# A nanobody against the UPF0225 protein F9B74_00325

The site on F9B74_00325, a UPF0225 protein from Pelistega, poses a mixed chemical problem. Aromatic and aliphatic side chains lie among acidic and polar ones, spread over helix, strand and loop. A binder has to cover the greasy surface without stranding the polar groups beside it.

Target sequence: MSKQCPCGSYQPYTVCCEPFHLWQQFPKAAEQLMRSRYSAYVLHQIDYIIQTTLPIQQKQLDYEAIRQWSIQTDWQGLKVIQTKYLQGTHQAKVTFEAYYQEEGELKVHHEVSTFIKIAQRWYFKDPTVC

Starting nanobody: EVQLVESGGGVVQPGGSLRLSCVASRITYSGSPRAWYRQTPGNQRDWLATIPSFGGTPYADSVKGRFTVSRDNAKNTVYLQMNSLRPEDTALYYCRDVFGGYWGQGTLVTVSS

Modelled complex:
């Protein structure tokens, strides 16, 4: 009866993303962070999404707009395709596909996201800020 | 820095329609999520809709079925189509960049009975 983690790892949520969402652990790899952020969108844990974004960007984020996006999207899965580390493993590019349903039709979003490691923690870097 | 410019506001009769535009400049990612807000005097800005990078397009209950958002990434523009307008829709309408937190200047919509 354990719920499968929304991140597509095929592990129970309680041993996959939940420790990150409860701030009991921090992701040790960019892919883990990306998976845990996806799960946070599925589970509507907006503070996690905010606080795992690059610190200088956090106060700029529109909490309500993100919350509504999370709640009203019919999330249908995640496939992580590739992770590429740069800058001596302090930067990573994670390529993924997010699936969602729109008007009864399955859609796919392909993205390459950038993650930055600061003081032993991984953060998502918002691509609209250089 | 990102700049947002709203346009298309004006005076319209109840039951009428308007289309607002929000053009973004100095943006490095045309798919960045945007949001529409409105504000009446003496009140906080109210969220109306989010235009996400992908996924569902959420609306506030007060405008659901009457307002529709769309985007043209080639022009860095998002739109708010407002139909069946009511006097209570009278407000200053703002576009916002969701991740960067930048606001436009606002465009005034007046629905006069």
């Amino acid at each position: 009866m354990s719920k499968q983690c929304p991140c597509g790892s095929y592990q129970p949520y309680t041993v996959c993303c939940e420790p990150f969402h409860l701030w009991q652990q921090f992701p040790k790899a960019a892919e883990q962070l990306m998976r845990s952020r996806y799960s946070a969108y599925v589970l509507h844990q907006i503070d996690y999404i905010i606080q795992t974004t690059l610190p200088i960007q956090q106060k700029q984020l529109d909490y309500e707009a993100i919350r509504q996006w999370s709640i009203q999207t019919d999330w249908q899965g995640l496939k992580v395709i590739q992770t590429k580390y740069l800058q001596g493993t302090h930067q990573a590019k994670v390529t993924f596909e997010a699936y969602y349903q729109e008007e009864g039709e399955l859609k796919v979003h392909h993205e390459v996201s950038t993650f930055i490691k600061i003081a032993q923690r991984w953060y998502f870097k918002d691509p609209t800020v250089c | 820095e990102v700049q947002l410019v709203e346009s298309g506001g004006g005076v319209v009769q109840p039951g009428g329609s308007l289309r607002l535009s929000c053009v973004a400049s100095r943006i490095t990612y045309s798919g960045s999520p945007r949001a529409w807000y409105r504000q009446t005097p003496g009140n906080q800005r109210d969220w109306l809709a989010t235009i996400p990078s992908f996924g569902g397009t959420p609306y506030a209950d007060s405008v659901k079925g009457r307002f529709t958002v769309s985007r043209d990434n080639a022009k860095n523009t998002v739109y708010l189509q407002m139909n069946s307008l009511r006097p209570e829709d009278t407000a200053l309408y703002y576009c916002r960049d969701v991740f960067g937190g930048y606001w436009g200047q606002g465009t005034l919509v007046t629905v006069s009975s």

Numbering runs sequentially along each chain and follows no antibody scheme. All structures and binding changes here are computed, with none measured. Each variant is made from the parent sequence, meaning the best design so far, and compared with it.

## CDR3 and the target helix

The first replacement is V98I. In CDR3, the binder's Val98 shares a backbone hydrogen bond with the target's Asp62 and rests against Asp62, Ala65 and Ile66. The model suggests that V98I leaves affinity lower than before. The variant cannot be placed confidently on the target, so its contacts are unknown, but there may be little room for another carbon.

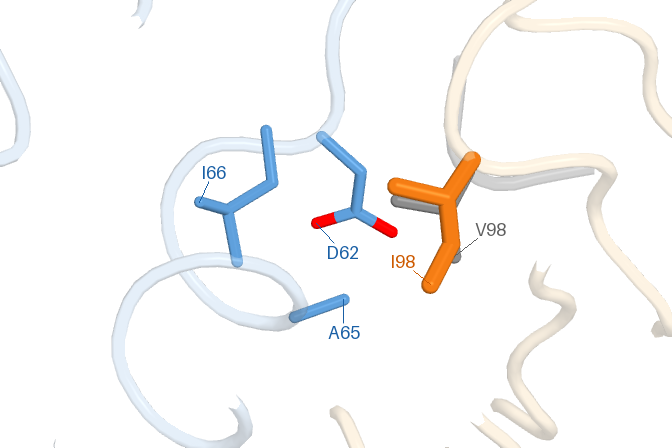
V98I beside the target's Asp62, Ala65 and Ile66, with the old side chain gray, the new one orange and target residues blue. Only one of the repeated predictions is pictured each time, with dashes for its possible hydrogen bonds; only those that persist from model to model count as bonds in the text.

Next door, F99N replaces a binder ring that lies against the target's Leu61, Ile66, Trp69 and Asp126. The replacement is predicted to make binding weaker, and no reliable docking emerges. A short polar amide is probably a poor cover for this largely hydrophobic patch.

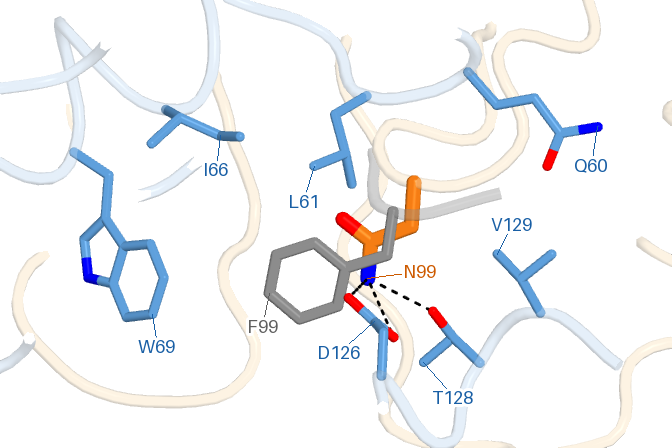
F99N among target residues including Leu61, Ile66, Trp69 and Asp126.

## The CDR1 and CDR2 surface

T57N alters a CDR2 threonine that only grazes the target's Gln72. Against the parent sequence it is predicted to bind better, and it is carried forward. Asn57 makes no consistent target contact. Elsewhere, the binder's Thr28 and Thr50 stop packing on Cys130 and Ala65 respectively, and its Gly56 loses a hydrogen bond to Thr73. The contacts do not explain the gain.

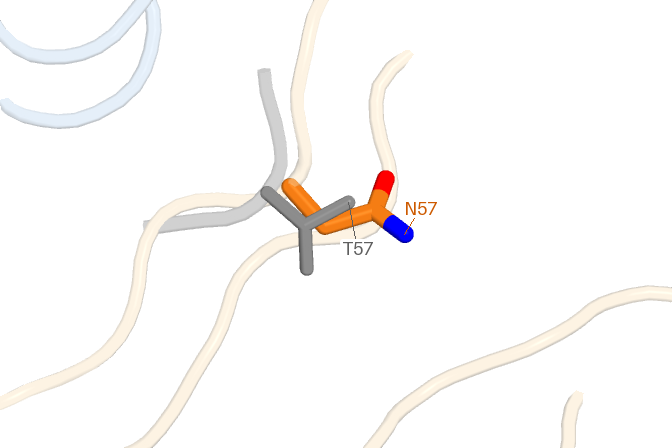
T57N, with no target residue near enough to be drawn.

A35L enlarges a binder alanine at the end of CDR1 that just reaches the target's Asp62 and Ala65. Once it is introduced, the modelled interaction weakens sharply, and the binder's position becomes uncertain. The light contact probably marks a narrow space that a leucine would overfill.

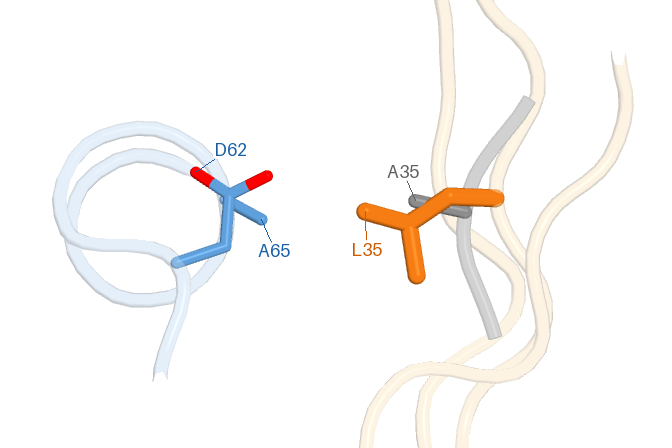
A35L next to the target's Asp62 and Ala65.

P33S removes a CDR1 proline that leans on the target's Trp69. The model suggests that this leaves affinity higher than before, so it joins T57N in the parent sequence. Ser33 only brushes Trp69, so added packing does not account for the result. Releasing the proline's backbone constraint may let the loop settle more comfortably.

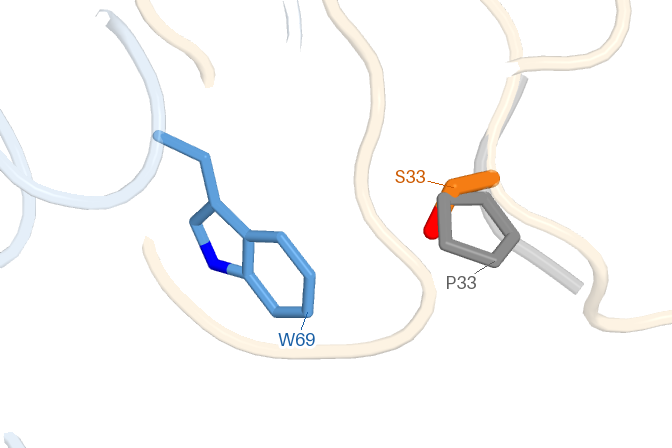
P33S beside the target's Trp69.

P58S/V98I combines two replacements. The binder's Pro58 sits against the target's Gln68 and Gln72, and Val98 against Asp62, Ala65 and Ile66. Together they make predicted binding weaker. Ser58 keeps only Gln72, while Ile98 retains the backbone hydrogen bond but loses Ile66. The binder's Tyr29 also leaves Pro127, and its Tyr59 loses a backbone hydrogen bond to Gln72. V98I was already unfavorable alone, so the serine's share cannot be assigned.

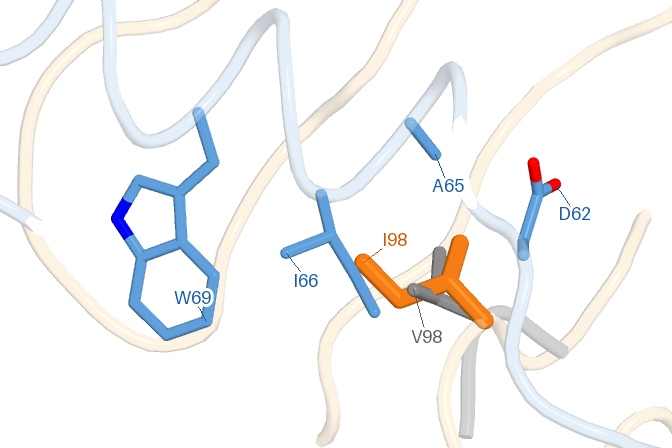
The V98I replacement of this pair, with the target's Asp62, Ala65, Ile66 and Trp69.

P52I changes the binder's CDR2 proline that rests on the target's Trp69. Compared with the parent sequence, the prediction is far worse, with no dependable binding geometry. Isoleucine is hydrophobic too, so the proline's compact shape or its hold on the backbone seems to matter more than greasiness.

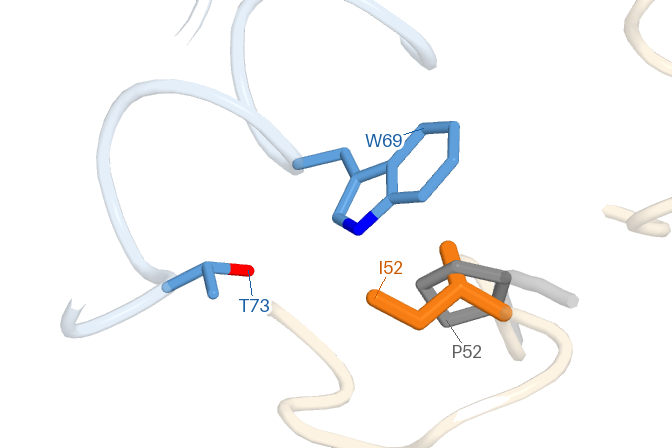
P52I laid onto the earlier design's pose, with the target's Trp69 and Thr73.

Y29Q/F54L removes two aromatic rings from the binder. Tyr29 touches the target's Pro127. Phe54 nestles among Trp69, Trp75, Ala98, Tyr100 and His109, and its backbone hydrogen-bonds to Trp69. With both replacements, the computed interaction weakens greatly and the complex is no longer confidently placed. Leucine may fill that aromatic pocket poorly, although this variant cannot separate the two effects.

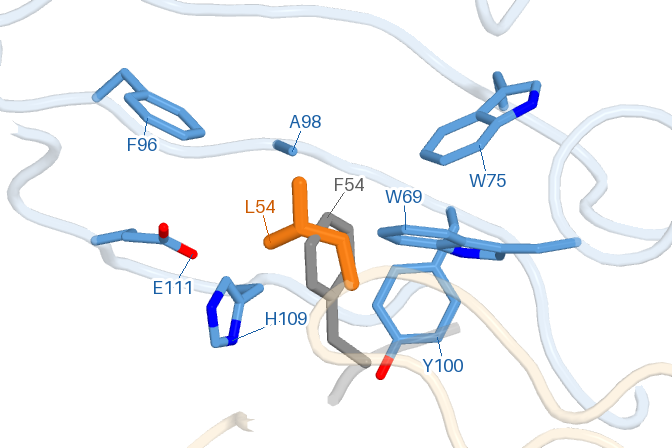
The F54L replacement of this pair, among target residues including Trp69, Trp75, Ala98, Tyr100 and His109.

## Around Asp62 and the target's C-terminal loop

V98M returns to the binder valine that lies against the target's Asp62, Ala65 and Ile66. The model suggests that affinity ends up much lower than before, and it offers no trustworthy arrangement of the two chains. Methionine and isoleucine are both larger than valine, which points to a size limit here.

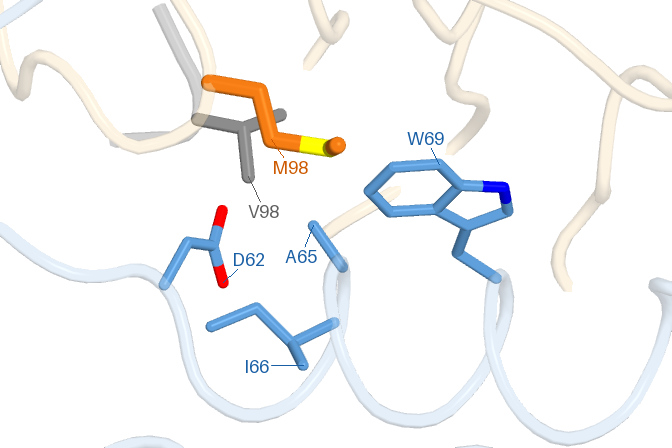
V98M with the target's Asp62, Ala65, Ile66 and Trp69.

F99L puts an aliphatic side chain where the binder's ring meets the target's Leu61, Ile66, Trp69 and Asp126. This is expected to make binding weaker. Leu99 keeps Leu61 and Asp126 but trades Ile66 and Trp69 for Gln57 and Thr128. The binder's Thr28 gains hydrogen bonds to Thr128 and its Ser32 packs there too, while its Val98 stops packing on Asp62 and Ala65. The binder appears to shift from the helix toward the terminal loop, and the new contacts do not compensate.

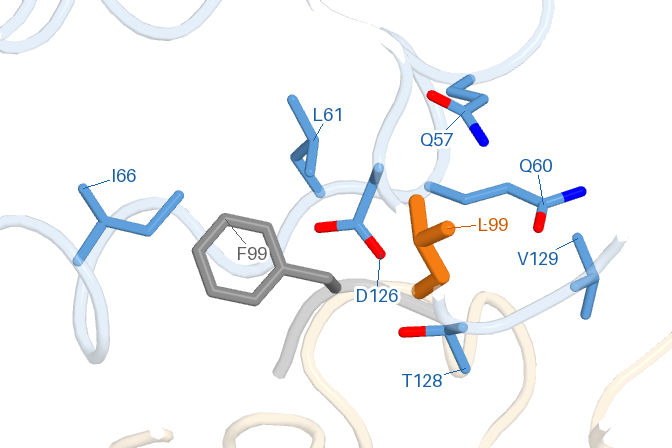
F99L with target residues including Gln57, Leu61, Ile66, Asp126 and Thr128.

Y29D puts a charge in place of the CDR1 tyrosine that touches the target's Pro127. Its predicted binding is about the same as that of the parent sequence, which is retained. Asp29 has no persistent target contact, so the tyrosine's packing seems dispensable. That makes F54L the likelier cause of the loss in Y29Q/F54L, without proving it.

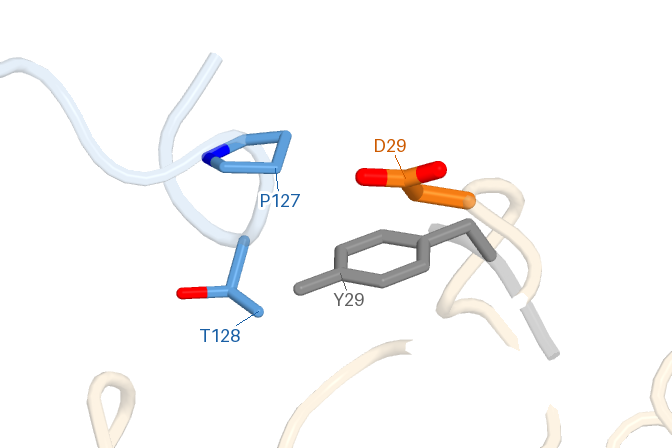
Y29D near the target's Pro127 and Thr128.

R96N replaces the CDR3 arginine that lies along the target's Asp62 and forms a salt bridge with it. Once it is introduced, the predicted interaction weakens substantially. Asn96 still hydrogen-bonds to Asp62, and the binder's Ser32 and Tyr102 gain packing on Thr128 and Val129 respectively. A short neutral amide apparently cannot stand in for arginine's charge and reach against this carboxylate.

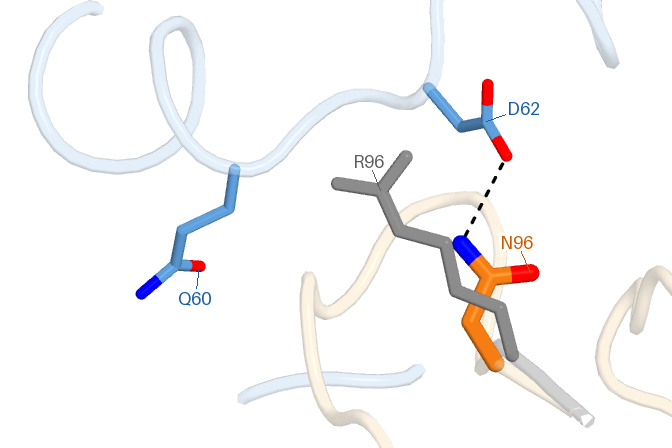
R96N with the target's Gln60 and Asp62.

F99M puts a flexible chain in place of the binder ring that touches the target's Leu61, Ile66, Trp69 and Asp126. The model suggests that it leaves affinity lower than before. Met99 keeps the other partners but loses Trp69, as leucine did. With asparagine also unfavorable, the position seems to need a broad ring that spans the patch as far as the tryptophan.

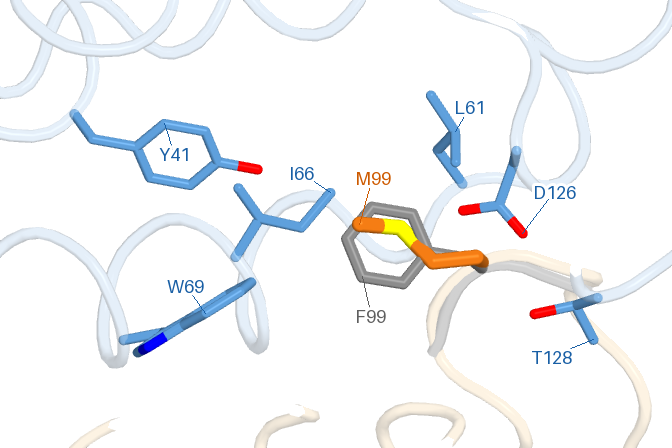
F99M among target residues including Leu61, Ile66, Trp69 and Asp126.

## CDR2 at Trp69

S53Y enlarges a binder serine that, in the parent sequence, makes only glancing contact with the target's Trp69. It makes computed binding much weaker, and the docking is unreliable. Sitting between the binder's Pro52 and Phe54, a tyrosine could crowd the tryptophan or disturb the turn that presents the phenylalanine.

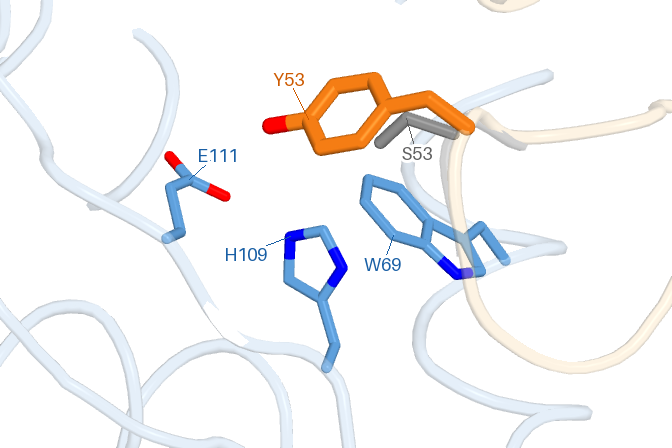
S53Y with the target's Trp69, His109 and Glu111.

P52G strips the side chain from the binder proline resting on the target's Trp69. Relative to the parent sequence, predicted binding is far worse, with no convincing placement. Both a bulkier residue and a smaller one are thus disfavored. Each gives up the proline ring, which probably shapes CDR2 as well as packing on the tryptophan.

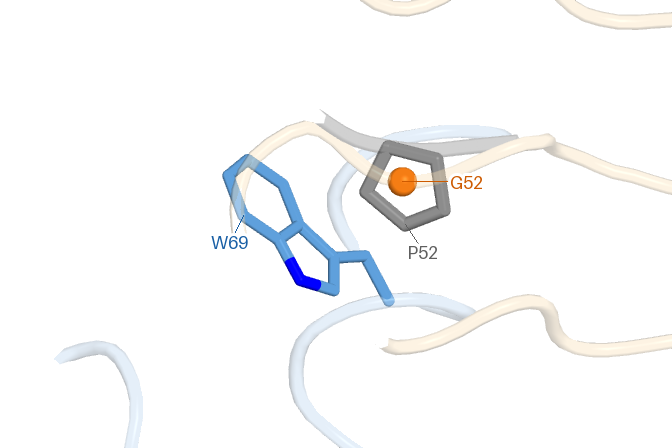
P52G laid onto the earlier design's pose, beside the target's Trp69.

## CDR1 and the edge of CDR3

Y29F/G100S removes a hydroxyl from the binder's Tyr29, which touches the target's Pro127, and adds a side chain at its Gly100, which skims Gln60 and Thr128. Once the pair is introduced, the modelled interaction strengthens, and this variant becomes the parent sequence. Phe29 now packs on Thr128, while Ser100 remains a marginal contact. The ring may sit better, or serine may steady CDR3, but neither replacement is tested alone.

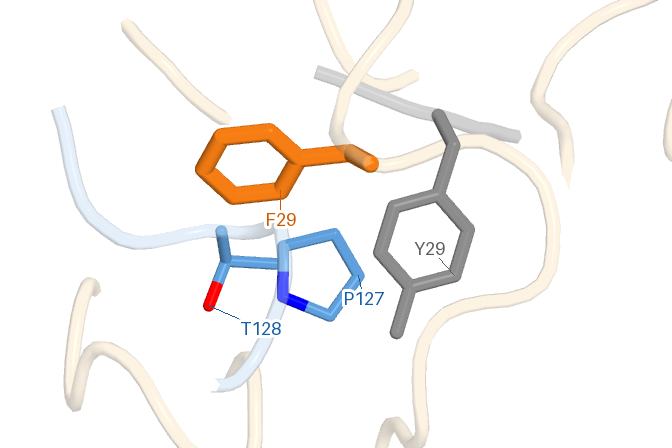
The Y29F replacement of this pair, with the target's Pro127 and Thr128.

T28N/A35H changes two lightly engaged binder residues, Thr28 near the target's Pro127 and Thr128, and Ala35 near Asp62 and Ala65. The model suggests that the pair leaves affinity far lower than before, and it cannot settle on a docking. Crowding by histidine would fit the A35L result, though Asn28 may contribute.

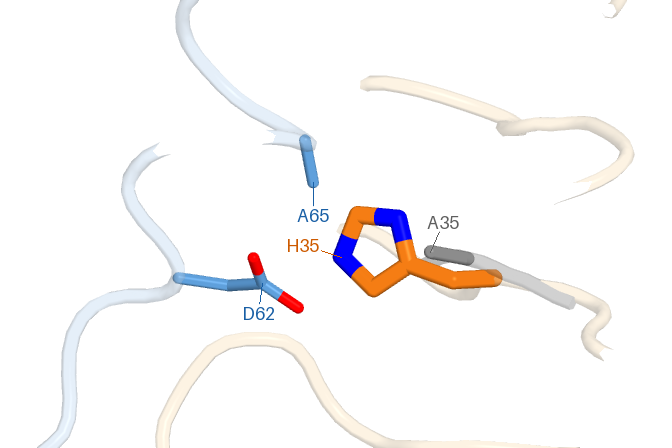
The A35H replacement of this pair, with the target's Asp62 and Ala65.

## What the target asks of a binder

The best design carries Y29F/P33S/T57N/G100S. It is predicted to bind far better than the starting nanobody, through a confidently modelled interface.

Final sequence: EVQLVESGGGVVQPGGSLRLSCVASRITFSGSSRAWYRQTPGNQRDWLATIPSFGGNPYADSVKGRFTVSRDNAKNTVYLQMNSLRPEDTALYYCRDVFSGYWGQGTLVTVSS

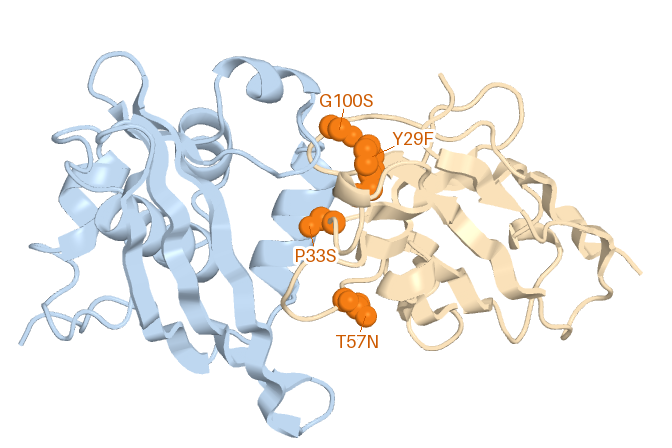
The final complex, with the target pale blue, the binder pale orange and side chains that differ from the start as orange spheres.

The predictions favor an interface built around the target's Trp69 and Asp62. At Trp69, they favor the binder's rigid Pro52 and an aromatic Phe99 that also covers Leu61 and Ile66. The binder's Phe54 reaches from Trp69 to Trp75, Ala98 and His109, and looks worth keeping, though it is never replaced alone. At Asp62, they favor the binder's positively charged Arg96, with a compact Val98 pairing backbone to backbone.

The binder's Tyr37 also hydrogen-bonds to Asp62, and its Trp47, Pro58 and Tyr59 line the target helix from Glu64 to Gln72. These contacts persist, but none is tested individually.

The predicted gains come at the margins of the binder's contact surface, from serine at 33, asparagine at 57, and phenylalanine at 29 together with serine at 100. The predictions argue against bulk at binder positions 35, 53 and 98, against losing the ring at 52 or 99, and against trading Arg96 for a neutral amide. A light contact with this target does not always mean there is room to fill.